The starting design is an antibody Fv modelled against a largely helical face of an antitoxin from Actinomycetes. Every structure and outcome described here comes from computational prediction rather than measurement.

Target sequence: MTDGPSEEPRFSPRPRRTAPEAGRRDTENALTELRAIVRRTEIVRDAGRDHFADGHPAYDVASMVILRLASLLERPELNMAHGPLSEDEVVAIRTTRNIAAHAGYRGMNDDLFWAAVTVRVPDIVRRLLEHLDDDLDDA

Starting design: VH: QVQLVQSGAEVKKPGSSVKVSCKASGYTFTDYYISWVRQAPGQGLEWIGGILIEADITNYNAKFQGRVTITVDKSTTTAYMELSSLRSEDTAVYFCARSFWFVGQAFSTVWGQGTTVTVSS VL: DIQMTQSPSSLSASVGDRVTITCKASQSINELLAWYQQKPGKAPKFLIYAASNLYSGVPDRFSGSGSGTDFTLTISSLQPEDFATYFCQQAFGSTNTFGQGTKLEIK

Modelled complex:
Amino acid sequence: MTDGPSEEPRFSPRPRRTAPEAGRRDTENALTELRAIVRRTEIVRDAGRDHFADGHPAYDVASMVILRLASLLERPELNMAHGPLSEDEVVAIRTTRNIAAHAGYRGMNDDLFWAAVTVRVPDIVRRLLEHLDDDLDDA
Amino acid sequence: QVQLVQSGAEVKKPGSSVKVSCKASGYTFTDYYISWVRQAPGQGLEWIGGILIEADITNYNAKFQGRVTITVDKSTTTAYMELSSLRSEDTAVYFCARSFWFVGQAFSTVWGQGTTVTVSS
Amino acid sequence: DIQMTQSPSSLSASVGDRVTITCKASQSINELLAWYQQKPGKAPKFLIYAASNLYSGVPDRFSGSGSGTDFTLTISSLQPEDFATYFCQQAFGSTNTFGQGTKLEIK
């Protein structure tokens, strides 16, 4: 079968190595996770502030939102140094990991926690989604 | 440029009230927490309270609960702190600060110039 | 309330010296501590958050360390502009408590 080898070269003359495709898959995975975070913030919002305290289901969902966002923001494909977030937002993001990893939520201001999950996170994620969509289009 | 510009110095008698203003510019006012901090002459910094503007949630240091009211006017991007029943120990420089806030914490990254309030008879 | 105690209350040092200022919390605050610099007649300036992270634009001669109850601010080689009062602040509790301050003076 002389044409088996003649199908297009396995290495297209212009193919970028697998790194560019791995970068695209990583970016698409990050987009998927960011969208999932938004859906979880809607669960917390819909439960309401009056049902948001230690022991309520929405409090656990909010805790998971923070943990997932903190983990996601450490990924290289989010490019936080050049992303759409302000310096204050970068500071806020960097401190989230320490809360999630070490303290738990004892003594925390639950009003700020509520607002972070229902207001701040959706806005941050929207801007990250737009930024990552632009990167995919440019690639 | 991000800026917080406070109202001018005030001299007050004991028992009166003072209302300090803090005009914000250069950023989206409703996205941030505004903190109020005071410093008596030769003393350290004392947190008075703050407001999470977007959610209209105020927090006060228990020491000032009942004497302090923190409000905002979104149309003029101005925050206010009113302290009533003034005493001589309320003599201090009062600062507003824009704080980033996230997950139960607030750190003050931009500060107003301060407003000197002197309480004397 | 969580009490923050700084030491020393004041410190004399020369340009080029290495300086260490400590802050102790009355209970664990994990790593949720900030450091501020204040010069006379001026508002505080934000330096360090989450115990050890430098805010943008802060010179790298400043560093912070610690977790739990014991925290340290270090200036590795003092510059003339570093003579000021330094405050720690906890951000763990629902109130924001400051230490009493450490005045760093030129020797």

Binder residues carry the prefix H: or L: for the heavy or light chain, target residues have none, and numbering is sequential along each chain. CDR-H3 occupies the middle of the interface, where H:Phe100, H:Trp101, H:Phe102 and H:Val103 cover a patch that includes Ile66, Ala92, Leu112 and Ala116. Around them, the backbone of H:Asp31 hydrogen bonds to Arg120, H:Leu52 rests on Leu112, and L:Tyr49 lies against Val91.

The first mutant, H:Val103Met/H:Gln105Leu, has a negative predicted effect. Methionine keeps most of the valine's neighbours but exchanges Ala116 for Tyr105, while leucine meets Thr95 as glutamine did. The site may prefer compact valine to a long, flexible side chain, although paired substitutions cannot be judged separately. The starting design is retained.

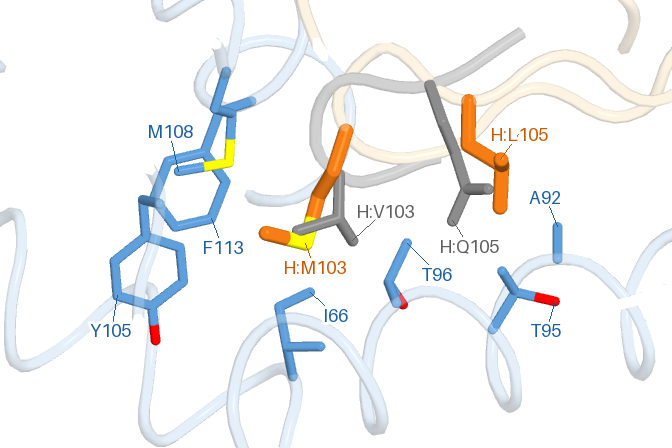
H:Val103Met/H:Gln105Leu, with old side chains in gray, new ones in orange, and target residues, including Ile66, Thr95, Tyr105 and Phe113, in blue. Here and below, any dashes link polar atoms that lie close in one sampled model; the text follows the consensus of the predictions, so the two can differ.

H:Asp31Arg/H:Gln105Ile is expected to enhance affinity. Arginine preserves the backbone hydrogen bond to Arg120 and adds a salt bridge with Asp123, despite lying near the positive Arg120, Arg126 and Arg127. Isoleucine extends the contact at Thr95 to Thr96 and Ile99. Charge pairing and broader nonpolar packing could both contribute, and this becomes the best design so far.

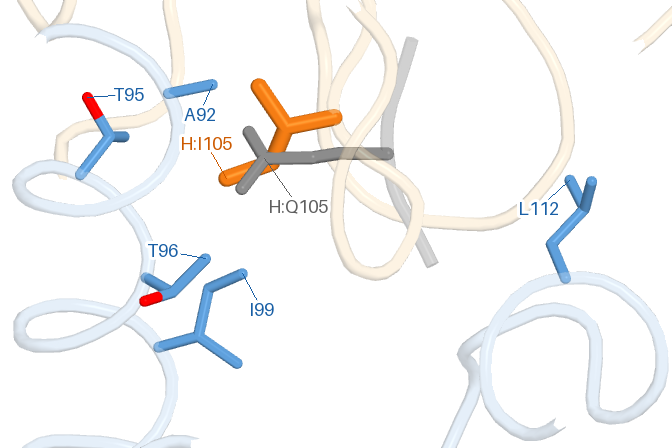
H:Gln105Ile beside Thr95, Thr96 and Ile99.

For H:Glu54Ile/H:Trp101Ser, the predicted effect is positive. Isoleucine replaces a charged side chain against Val119, giving it a hydrophobic partner. Serine gives up the tryptophan's packing against Leu112, Ala115, Ala116 and Arg120, but its backbone hydrogen bonds to Arg120, and neighbouring H:Phe100 now reaches Ile124. Removing a bulky ring may let the loop settle more favorably. Both substitutions are carried forward.

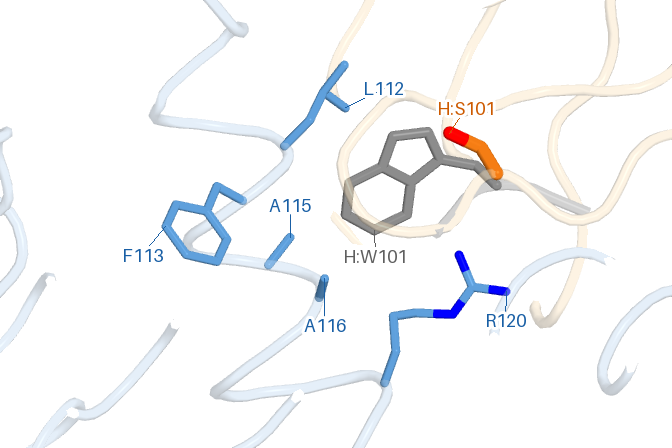
H:Trp101Ser with Leu112, Ala115, Ala116 and Arg120.

H:Phe100Lys/H:Thr109Arg is expected to reduce affinity greatly. In the best design so far, H:Phe100 lies against Asp88, Glu89, Ala92, Arg120 and Ile124, and H:Thr109 hydrogen bonds to Asp88. Positive side chains might seem suited to the acidic residues here, but the mutant cannot be placed reliably on the target, so there are no new contacts to interpret. It is discarded.

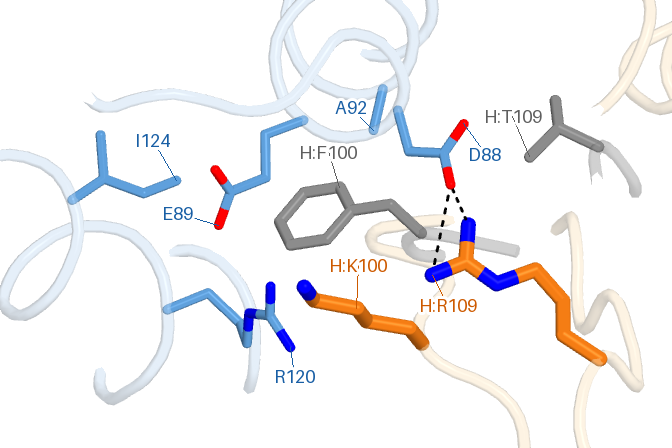
H:Phe100Lys/H:Thr109Arg with Asp88, Glu89, Ala92, Arg120 and Ile124.

The predicted effect of H:Thr109Asp/L:Tyr49Val is strongly negative. Neither new residue holds a stable contact with the target, so the hydrogen bond to Asp88 and the tyrosine's packing against Val91 both disappear. H:Phe100 also loses Ile124. Aspartate is plausibly repelled by Asp88, and valine may be too short to replace the ring. Neither is kept.

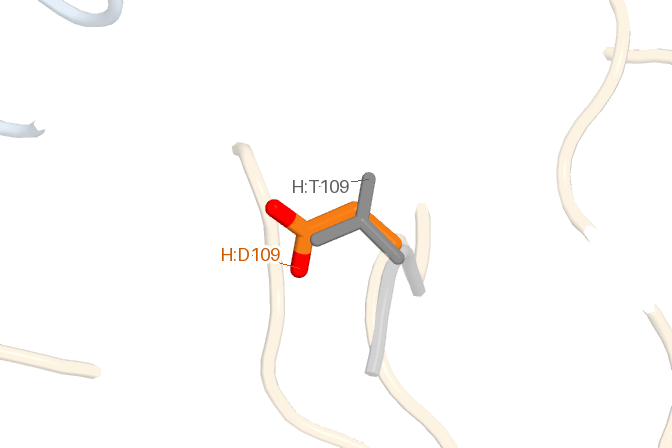
H:Thr109Asp, with the previous binder superimposed on the new pose and no target residue near enough to draw.

H:Ile105Leu/L:Leu32Ile leaves predicted affinity essentially unchanged. The heavy-chain leucine fails to maintain the isoleucine's contacts with Thr95, Thr96 and Ile99, while L:Ile32 keeps Ile99 but loses Thr95. That these losses cost so little suggests that this packing is not a mainstay of the interface. The best design so far stands.

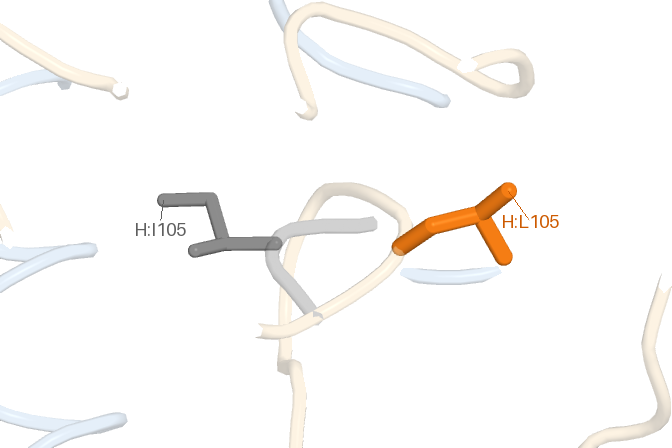
H:Ile105Leu, with the earlier binder overlaid on the new pose and no target residue within drawing range.

With H:Arg98Tyr/H:Phe102Thr, affinity is expected to fall sharply. Arginine formed a salt bridge with Asp88, which tyrosine only grazes. Phenylalanine reached a mostly hydrophobic cluster including Ile66, Ala92, Ile93, Ala116 and Val121, of which threonine retains only Ala92. Losing either the charge pair or the ring's nonpolar surface could account for the result, and the mutant is dropped.

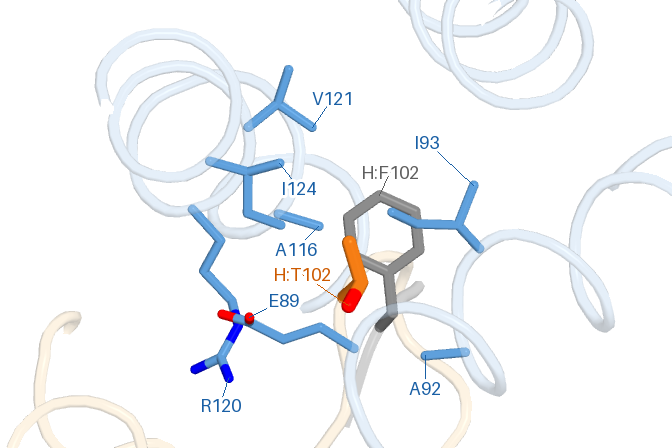
H:Phe102Thr among Ala92, Ile93, Ala116 and Val121.

H:Arg98Thr/L:Tyr49Leu has a large negative predicted effect. Threonine makes no lasting contact, so the Asp88 salt bridge is again missing. Leucine still meets Val91, although H:Phe107 loses both Val91 and Thr95. The loss shared with the preceding mutant points to a role for H:Arg98 without isolating it. Arginine and tyrosine stay.

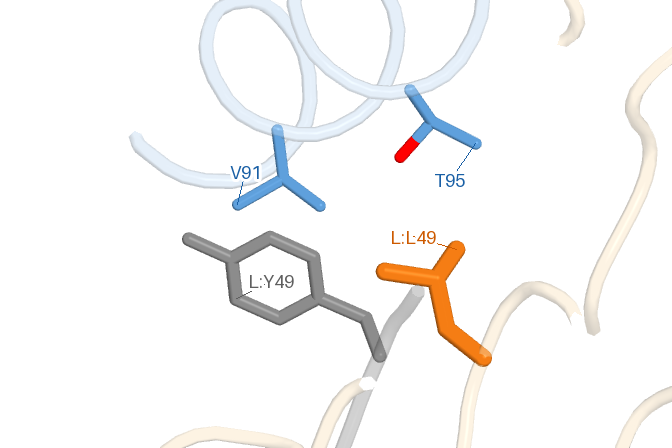
L:Tyr49Leu next to Val91 and Thr95.

For H:Phe100Trp/L:Ser94Thr, the predicted effect is neutral. Tryptophan touches the same target residues as phenylalanine, and threonine sits against Asn109 as serine did. Elsewhere, H:Leu52 gains Arg120 while some CDR-H3 packing is lost. Each substitution conserves the character of its side chain, which probably explains the tolerance, but neither is adopted.

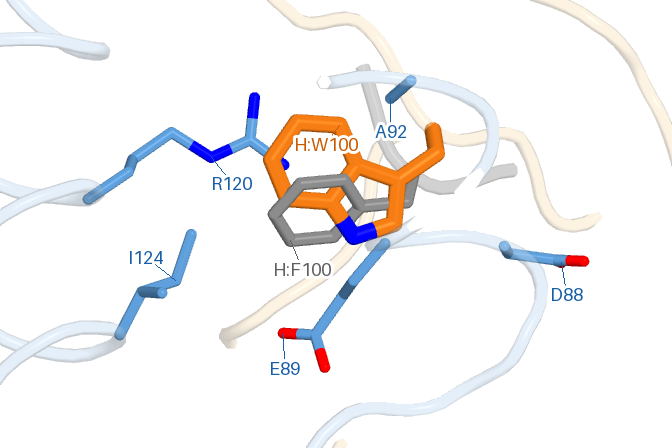
H:Phe100Trp against Asp88, Glu89, Ala92, Arg120 and Ile124.

H:Gly104Arg/L:Ser94Arg is expected to enhance affinity. Where glycine merely brushed Leu112, H:Arg104 reaches a target loop, hydrogen bonding to the backbone of Gly104 and Arg106 and lying against Gly107. Arginine's length and hydrogen bond donors suit exposed backbone carbonyls. H:Val103 also gains a main-chain hydrogen bond with Asn109, though it loses Ile66. L:Arg94 gives up the serine's contact with Asn109, so the heavy-chain substitution seems the likelier contributor, but this is unproven. Both enter the best design so far.

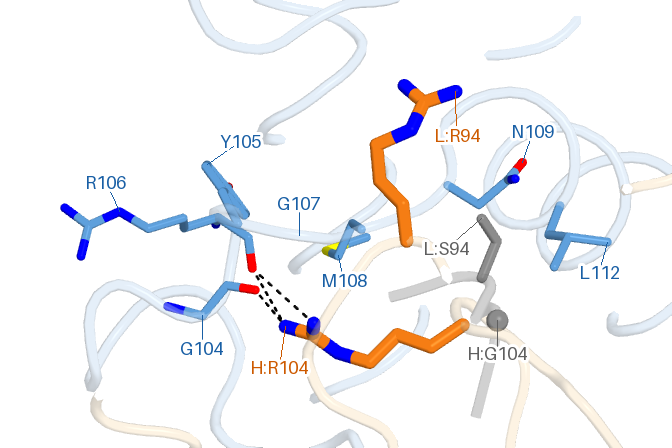
H:Gly104Arg/L:Ser94Arg with the target segment from Gly104 to Asn109.

The predicted effect of H:Ser101Phe/H:Thr109Met is strongly negative. Phenylalanine contacts Leu112 and Ala116, but the backbone hydrogen bond to Arg120 is lost. Methionine touches Asp88 and Val91 without the threonine's hydrogen bond. Added packing apparently fails to repay these polar interactions, consistent with the earlier gain when H:Trp101 was among the residues replaced. The mutant is set aside.

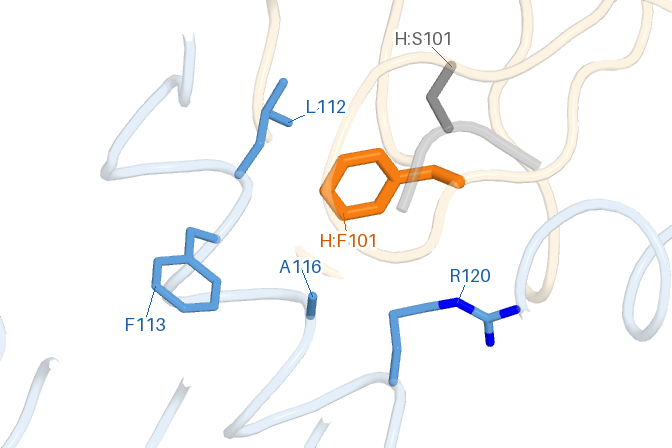
H:Ser101Phe near Leu112, Phe113, Ala116 and Arg120.

H:Leu52Phe/H:Val103Leu is expected to reduce affinity substantially. Both new side chains keep their predecessors' packing partners, and phenylalanine adds Ala115. However, the main-chain hydrogen bond to Asn109 disappears, H:Phe102 loses Ile124, and L:Phe92 loses Arg106. The extra bulk may displace the surrounding loops, and the smaller residues are retained.

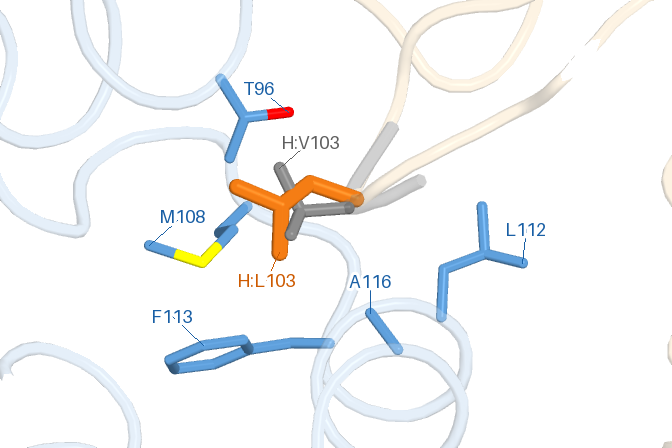
H:Val103Leu with Thr96, Met108 and Phe113.

For H:Arg31Ser/L:Tyr49His, the predicted effect is negative. Serine preserves the backbone hydrogen bond to Arg120 but loses the salt bridge with Asp123 and the packing against Arg127. Histidine still lies on Val91. The missing charge pair is a plausible cause, although the smaller light-chain ring may also matter. Neither substitution is carried forward.

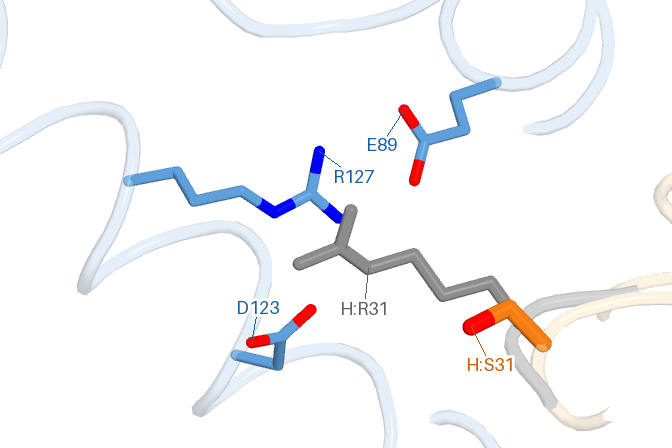
H:Arg31Ser with Glu89, Asp123 and Arg127.

H:Leu52Thr/H:Phe100Leu brings a large drop in predicted affinity. Threonine only skims Leu112 and Arg120, against which H:Leu52 packed. H:Leu100 keeps Asp88 and Ala92 and adds Val91, but no longer reaches Glu89, Arg120 or Ile124. Both replacements appear too small to cover their sites, and the best design so far is unchanged.

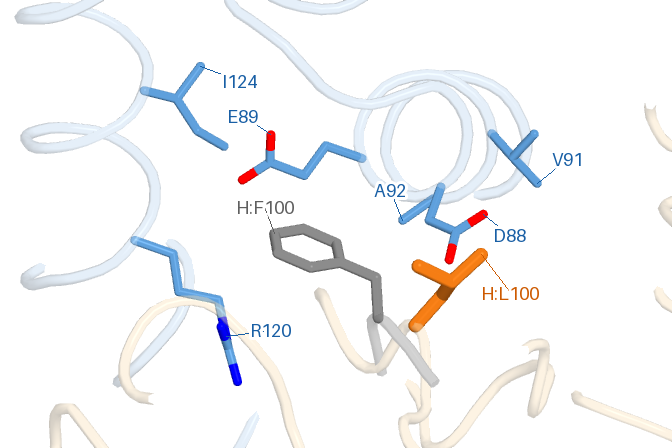
H:Phe100Leu with Asp88, Glu89, Val91, Ala92, Arg120 and Ile124.

H:Leu52Trp/H:Arg104Asn is expected to reduce affinity greatly. Tryptophan adds Ala115 and Ala116 to the leucine's partners, whereas asparagine loses the arginine's hydrogen bonds to the target backbone and makes only glancing contacts. Asparagine is probably too short to span the gap, and tryptophan may crowd its site. This mutant is not kept.

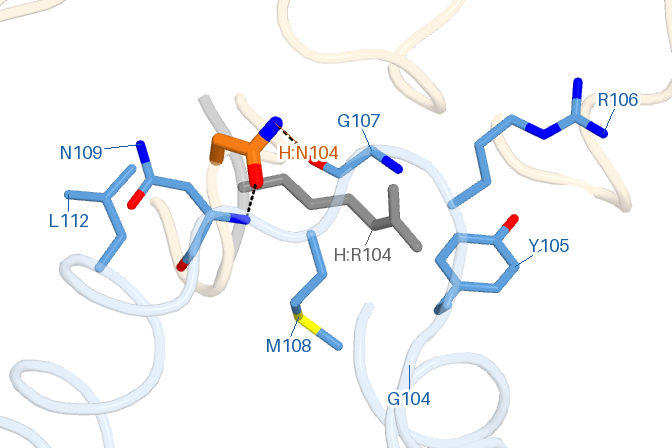
H:Arg104Asn with the target's Gly104, Arg106, Gly107, Asn109 and Leu112.

The best design overall carries H:Asp31Arg/H:Glu54Ile/H:Trp101Ser/H:Gly104Arg/H:Gln105Ile/L:Ser94Arg. Its interface is modelled with confidence, and it is predicted to bind far better than the starting design.

Final design: VH: QVQLVQSGAEVKKPGSSVKVSCKASGYTFTRYYISWVRQAPGQGLEWIGGILIIADITNYNAKFQGRVTITVDKSTTTAYMELSSLRSEDTAVYFCARSFSFVRIAFSTVWGQGTTVTVSS VL: DIQMTQSPSSLSASVGDRVTITCKASQSINELLAWYQQKPGKAPKFLIYAASNLYSGVPDRFSGSGSGTDFTLTISSLQPEDFATYFCQQAFGRTNTFGQGTKLEIK

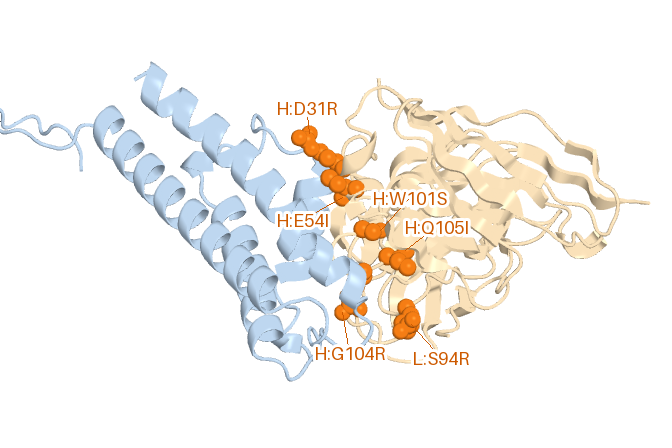
The whole final complex, with the target in pale blue, the binder in pale orange, and side chains that differ from the start as orange spheres.

Against this target, the predictions favor a hydrophobic centre surrounded by well-placed polar interactions, although each positional preference is inferred from paired substitutions. The centre calls for an aromatic ring at H:100, either phenylalanine or tryptophan, phenylalanine at H:102 against Ile66, Ile93 and Val121, and compact valine at H:103. Beside it, the favored residues are medium-sized leucine at H:52, nonpolar isoleucine at H:54 against Val119, and tyrosine at L:49 against Val91.

Among the polar interactions, the predictions favor H:Arg98 and H:Thr109 engaging Asp88, H:Arg31 pairing with Asp123, and H:Arg104 reaching the backbone of the target loop. A small residue at H:101 goes with the backbone hydrogen bond to Arg120. They disfavor removing the rings at H:100 and H:102, changing the size of H:52, enlarging H:101 or H:103, and replacing the heavy-chain partners of Asp88. In these models, a side chain that touches more of the target is no assurance of improvement, particularly when a hydrogen bond is lost along the way.